Scientist: The target is barstar from Allokutzneria, a member of the family that inhibits the ribonuclease barnase.

Target sequence: MGAEPVNFDVGVKIVPNECLDAVAGEAVRRGCAVYVVPRAEGVGRHEFFRAVDRVIRLVPPIVGGRSWDAFADSLWEGITLLEHERIVIIWPDSSAVGDERDLALAILDDVARAVGDGKRVSVFVSTGNA

Starting minibinder: NKLEKKMKILEILEEIFEEIVEEMEEHIKEHPGDSDAMQEFAIILNKLQKIIEEIKKEIEELKQ

This is the structural model for those sequences.
């Protein structure tokens, strides 16, 4: 478990899977809105986009497209439209996106840091075995 | 009056919020890593937090 407190600084943090329960618990107690990316129904970027869309509405929706840039723009807008100011996104199984995992992490970090207007977005990602 | 009623509503909602957080924490202890349950709790708590924040804003407006 470790003795270190959970760090809610803006951006992507990679944590052991067993830490995600503590992240969620601490986030809700701090008044953060928590969004847990559900298990994708398949492997790859399309299934990841769908999983995210189920908890954070992508604006505009990703239709037929396979662009990470489009996903980043739609996620940025979706997060901007949320009424909560402190947002915690939990992605329990990043291995499900396959070979593009590092790109997905970079995009999530870019989006989290780009959302302004008083929002603070922290993303907690597990690299554990799924 | 309006202010007193809204403050009472806020108190009740904050009690409900705490009860749900405690239930989530108990579930986590019994079922570590149940991210489906975590998602379900988060959905409810996010909505309740939004309502609480809206009532807090209304209370501040009435105090002006």
């Amino acid at each position: 478990m470790g003795a270190e407190p959970v760090n809610f600084d803006v951006g992507v943090k990679i944590v052991p899977n067993e830490c995600l329960d503590a992240v969620a618990g601490e986030a809700v107690r701090r008044g953060c809105a928590v969004y847990v990316v559900p298990r994708a129904e398949g492997v790859g970027r399309h299934e990841f986009f769908r999983a995210v869309d189920r908890v954070i509405r992508l604006v505009p929706p990703i239709v037929g497209g396979r662009s990470w840039d489009a996903f980043a723009d739609s996620l940025w807008e979706g997060i901007t439209l949320l009424e909560h100011e402190r947002i915690v996104i939990i992605w329990p199984d990043s291995s499900a996106v396959g070979d593009e995992r590092d790109l997905a992490l970079a995009i999530l970090d870019d989006v989290a840091r780009a959302v302004g207007d008083g929002k603070r977005v922290s993303v907690f990602v597990s690299t554990g075995n799924a | 009056n309006k202010l007193e009623k809204k403050m009472k509503i806020l108190e009740i909602l904050e009690e409900i919020f705490e009860e749900i957080v405690e239930e989530m924490e108990e579930h986590i202890k019994e079922h570590p890593g149940d991210s489906d349950a975590m998602q379900e709790f988060a959905i409810i708590l996010n909505k309740l937090q939004k309502i609480i924040e809206e009532i807090k804003k209304e209370i501040e407006e009435l105090k002006q």

What is the site like?

Colleague: On the target, a helix carrying Asp21, Val28 and Arg29 lies beside a strand running from Ala33 to Val36, with Glu83 and His84 in a nearby loop. The binder covers this with two helices. All structures here are computer models, and the binding effects are predicted from them, not measured.

Scientist: Each step changes the baseline, the best binder so far. Could proline 32 to isoleucine weaken the interaction?

Colleague: Yes, it likely weakens it greatly. Pro32, in the loop between the binder's helices, only grazes the target's Asp21, yet the variant cannot be placed reliably. Proline's rigidity may shape the turn where neighbouring Gly33 makes a backbone hydrogen bond to Asp21.

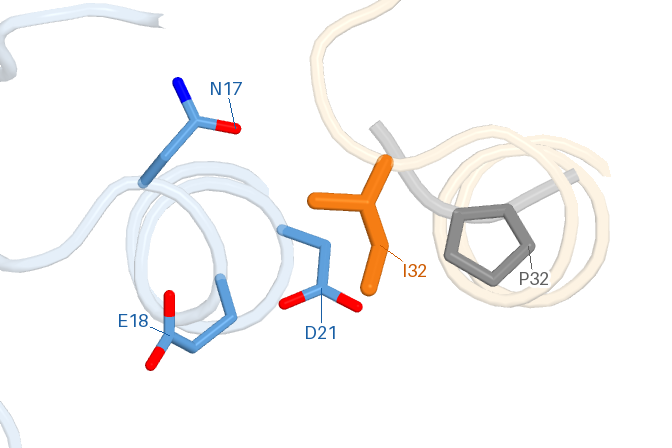
Proline 32 to isoleucine near the target's Asn17, Glu18 and Asp21, with the old side chain gray, the new one orange and target residues blue. Dashes in these pictures mark polar contacts in a single prediction; the description keeps to bonds found in a majority of the models.

Scientist: Aspartate 36 to glutamate: keep or toss?

Colleague: Predicted binding is about the same, and a tie leaves the baseline unchanged. Asp36, in the second helix, forms a salt bridge with the target's Arg39. The longer glutamate finds no lasting partner, suggesting that bridge contributes little.

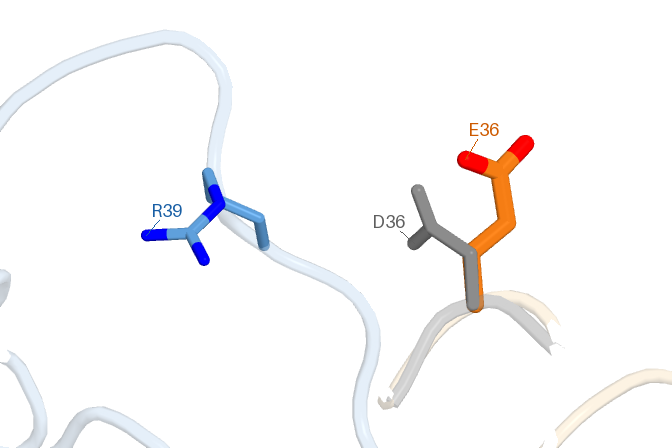
Aspartate 36 to glutamate beside the target's Arg39.

Scientist: Would isoleucine 28 to lysine, methionine 38 to histidine and asparagine 46 to glutamine compromise the binder's hold?

Colleague: Yes, probably severely. In the baseline, Ile28 in the first helix rests against the target's Asp21. From the second, Met38 lies across Asp21, Ala24 and Val36, while Asn46 hydrogen-bonds to the backbone of Val34. The variant has no dependable docking arrangement. Lost nonpolar packing or a misplaced amide could each be responsible.

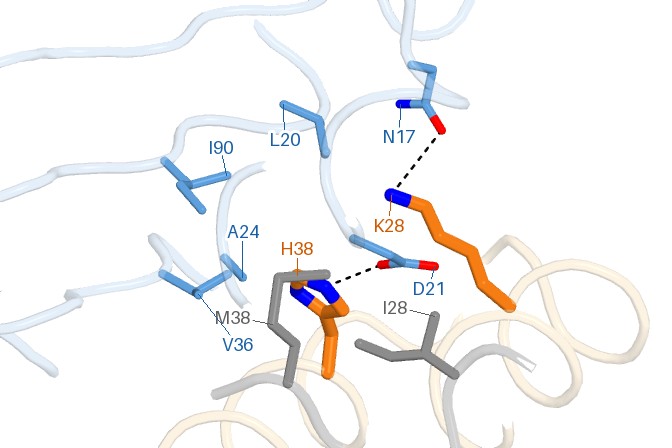
Methionine 38 to histidine and isoleucine 28 to lysine, with the target's Asp21, Ala24 and Val36.

Scientist: Could glutamate 18 to glutamine weaken binding?

Colleague: Yes, it is expected to. Glu18, in the first helix, makes a salt bridge with the target's Arg29. Glutamine is similar in size but neutral, and loses that contact, so the charge seems to matter.

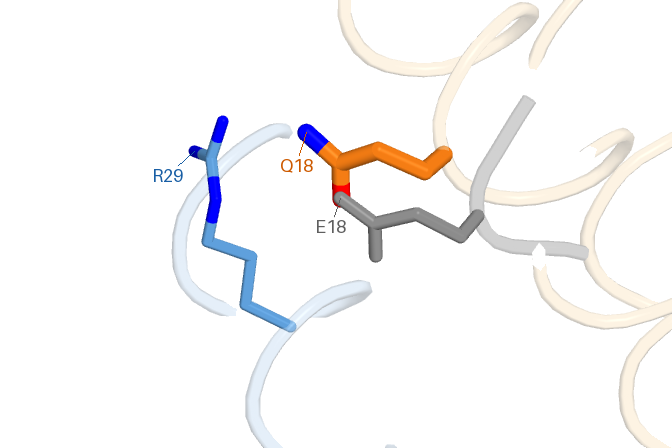
Glutamate 18 to glutamine beside the target's Arg29.

Scientist: Keep or toss glutamine 39 to histidine with asparagine 46 to phenylalanine?

Colleague: Toss; predicted binding is far worse. In the second helix, Gln39 normally touches the target's Val36 and Val55, and Asn46 bonds to its strand backbone. No convincing complex emerges with the substitutions. Phenylalanine is bulky and its ring cannot replace that hydrogen bond, though histidine may share the blame.

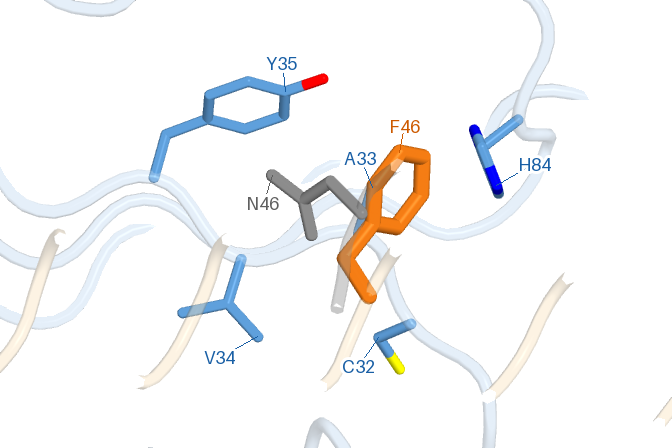
Asparagine 46 to phenylalanine near the target's Ala33, Val34 and His84.

Scientist: Would glutamate 18 to lysine, methionine 24 to tyrosine and methionine 38 to lysine loosen the hold?

Colleague: Yes, likely by a lot, and the binding position becomes uncertain. Lys18 puts a positive charge where the target's Arg29 had an acidic partner. Tyrosine replaces a flexible first-helix methionine against the target's Val28, and Lys38 brings charge to a largely nonpolar patch. Their effects cannot be separated.

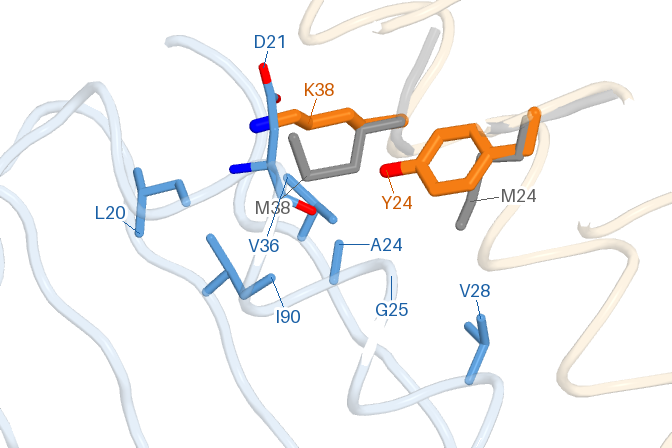
Methionine 38 to lysine and methionine 24 to tyrosine, laid onto the earlier design's pose, near the target's Ala24, Val28 and Val36.

Scientist: Could glutamate 22 to arginine weaken the interaction?

Colleague: Unlikely; it should stay similar, so the baseline stands. Either residue at this first-helix position only brushes the target's Arg29, apparently too peripherally for a charge reversal to matter.

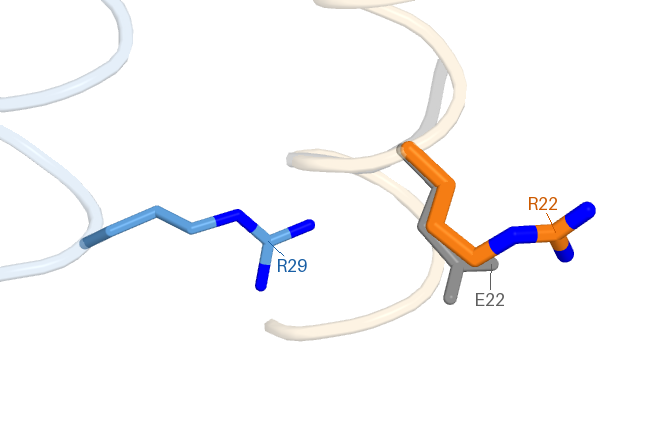
Glutamate 22 to arginine near the target's Arg29.

Scientist: What about glutamine 49 to leucine: keep or toss?

Colleague: Keep; predicted binding improves, making this the new baseline. Both side chains sit against the target's Gly31 and His84 from the second helix. Leucine probably fills the spot without the cost of stripping water from a polar amide.

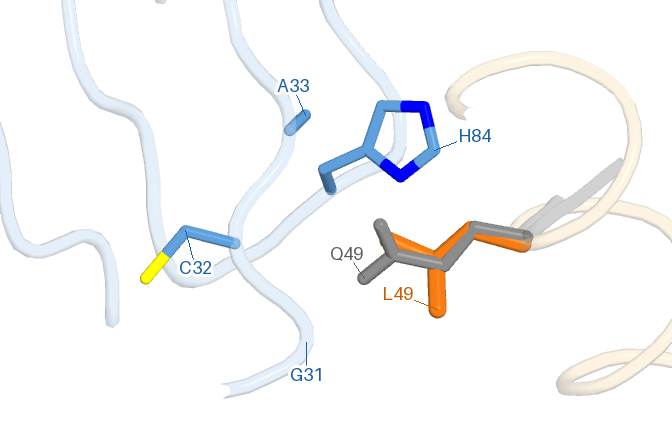
Glutamine 49 to leucine among the target's Gly31, Cys32, Ala33 and His84.

Scientist: Would isoleucine 28 to leucine with glutamate 54 to arginine compromise the hold?

Colleague: Unlikely; it would probably tighten, and both join the baseline. Leu28 still meets the target's Asp21. Arg54, in the second helix, has no consistent partner here, but removes a negative charge near the target's Glu83. The binder's Phe17, Ser35 and Met38 also gain contacts with Val28, Pro92 and Ile90, respectively. Less repulsion, better seating or both could explain the gain.

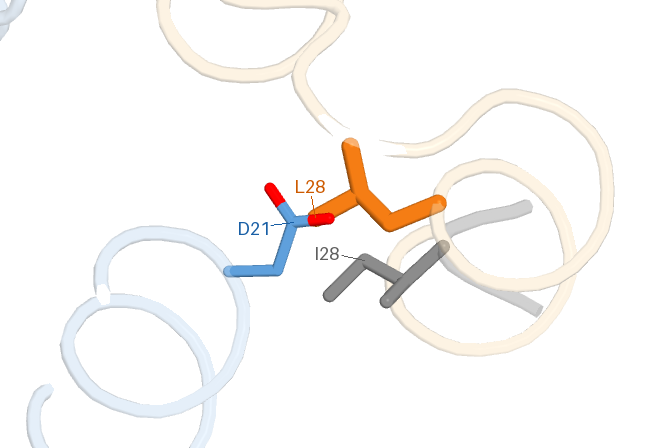
Isoleucine 28 to leucine beside the target's Asp21.

Scientist: Could glutamate 18 to leucine, leucine 45 to proline and glutamate 53 to leucine weaken binding?

Colleague: Yes, the predicted loss is large. Leu18 gives up the bridge to the target's Arg29. Pro45 still touches the target's Val28, but proline lacks a backbone NH and may distort the second helix. Position 53, further along, stays marginal. The binder's Leu28 and Leu49 also lose contacts, hinting at a shifted fit.

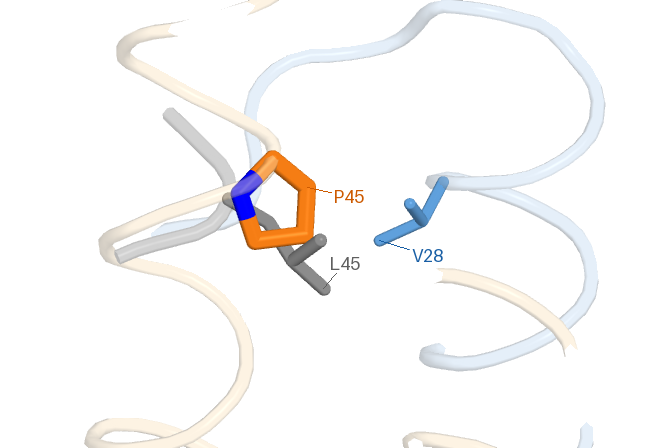
Leucine 45 to proline beside the target's Val28.

Scientist: Serine 35 to arginine, glutamine 39 to arginine and alanine 42 to valine: keep or toss?

Colleague: Keep; binding is predicted to improve, so these second-helix substitutions enter the baseline. Ser35 only met the target's Pro92, whereas Arg35 also reaches Leu20, hydrogen-bonds to Asn17 and forms a salt bridge with Asp21. Arg39 hydrogen-bonds to the target's Val36 backbone and lies along Pro38. Val42 offers the target's Val34 more nonpolar surface than alanine did. Any of them could contribute.

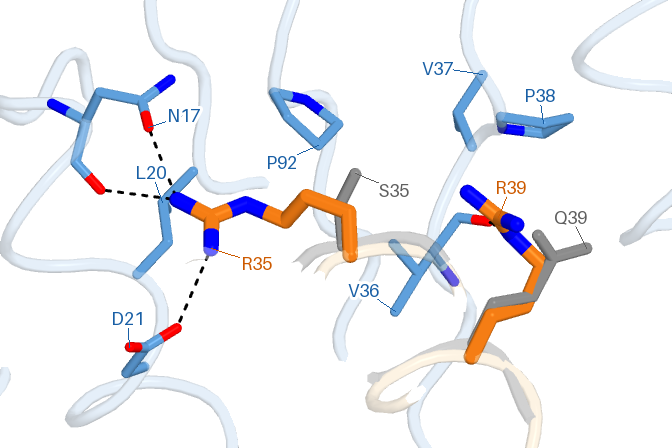
Serine 35 to arginine and glutamine 39 to arginine, with the target's Asn17, Asp21, Val36 and Pro38.

Scientist: Would phenylalanine 17 to methionine with arginine 39 to asparagine compromise the hold?

Colleague: Yes, that is likely. In the first helix, Met17 only skims the target's Val28, which the ring leaned on. The short Asn39 loses the backbone hydrogen bond and scarcely reaches the target's Val36. Both thin the packing, so either could be the cause.

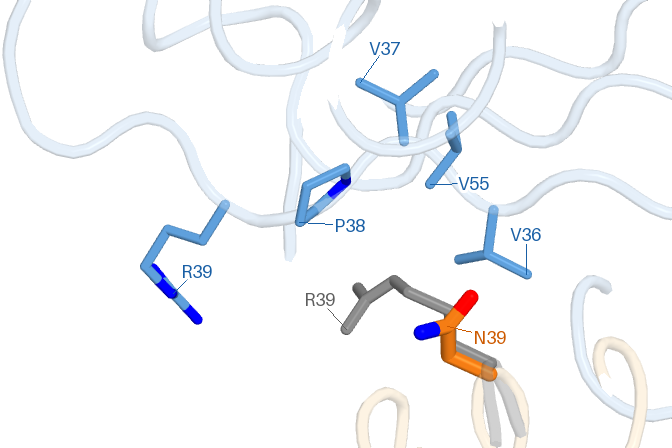
Arginine 39 to asparagine near the target's Val36, Pro38 and Val55.

Scientist: Could arginine 35 to histidine, arginine 39 to glutamine and lysine 50 to alanine weaken the interaction?

Colleague: Unlikely; it should stay similar, and the baseline remains. His35 keeps only the target's Pro92, Gln39 keeps only Val36, and Ala50, in the same helix, mostly withdraws from Glu83. The contacts don't explain the tie, but it suggests the arginines' polar bonds are not essential.

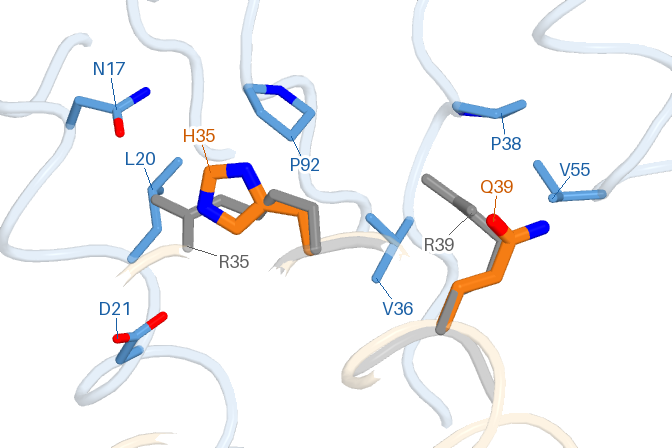
Arginine 35 to histidine and arginine 39 to glutamine, with the target's Asp21, Val36 and Pro92.

Scientist: Keep or toss lysine 47 to glutamate?

Colleague: Either would do, as predicted binding hardly moves; the baseline retains lysine. Neither residue at this second-helix position engages the target. The binder's Lys50 gains a contact with His84, without evident benefit.

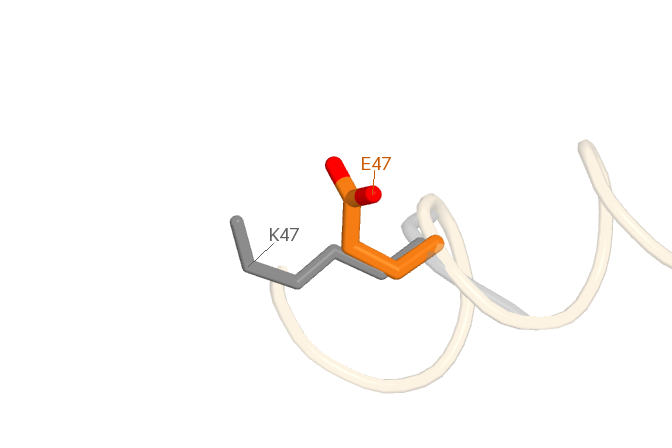
Lysine 47 to glutamate, with no target residue close enough to draw.

Scientist: Would methionine 38 to leucine with lysine 50 to alanine loosen the hold?

Colleague: It probably stays the same, so neither is adopted. Leu38 loses the target's Asp21 but still covers Ala24 and Val36, and Ala50 here touches Glu83. Nonpolar character at 38 seems more important than methionine itself.

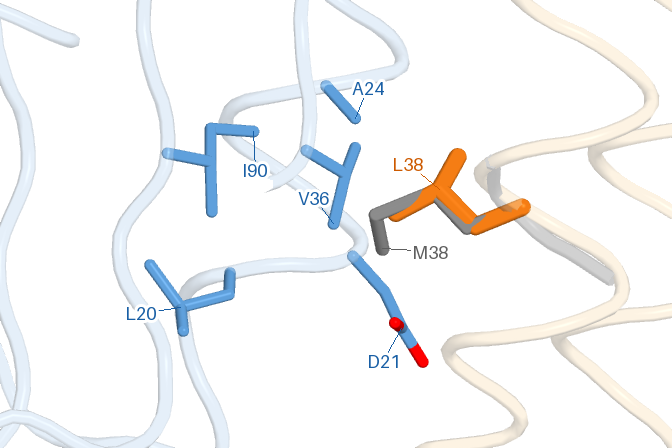
Methionine 38 to leucine near the target's Asp21, Ala24 and Val36.

Scientist: Could lysine 6 to tyrosine weaken binding?

Colleague: Unlikely; little change is expected, and the baseline stays. Both side chains sit early in the first helix, away from the target.

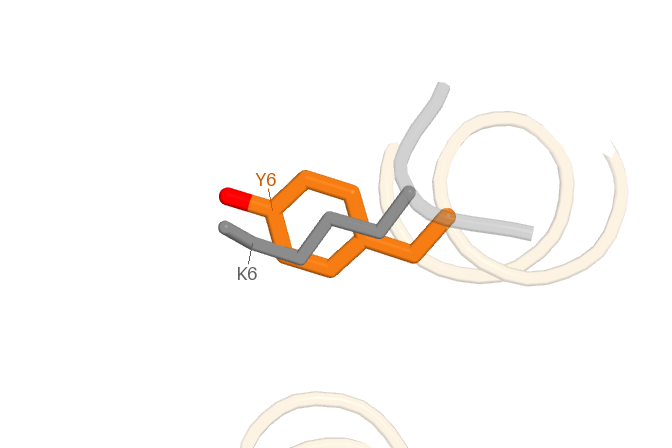
Lysine 6 to tyrosine, with no target residue near enough to show.

Scientist: Which design is best overall?

Colleague: The one carrying Leu28, Arg35, Arg39, Val42, Leu49 and Arg54. It is predicted to bind far better than the start, with a confidently modelled interface in which Arg54 forms a salt bridge with the target's Glu83.

Final sequence: NKLEKKMKILEILEEIFEEIVEEMEEHLKEHPGDRDAMREFVIILNKLLKIIERIKKEIEELKQ

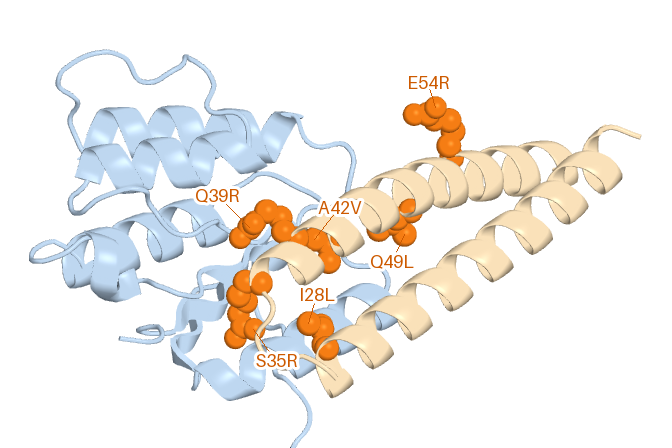
The final complex, with the target pale blue, the binder pale orange and side chains that differ from the start as orange spheres.

Scientist: So what does this target want from a binder?

Colleague: The predictions favor nonpolar cover for its helix and strand: binder Phe17, Val21, Met24 and Leu45 around Val28, methionine or leucine at 38 over Ala24 and Val36, and Val42 against Val34. Leu49 beside Gly31 and His84 is the one gain isolated by a single substitution.

They also favor Glu18 facing the target's Arg29, which Glu25 also pairs with, and keeping Asn46 bonded to the strand backbone. Arginines suit binder positions 35, 39 and 54, though their individual value is unresolved and the first two appear replaceable.

They argue against replacing Pro32 or removing the charge at 18. On evidence from combined substitutions only, they also disfavor polar residues at 38, larger ones at 46, proline within the second helix and an acid facing the target's Glu83.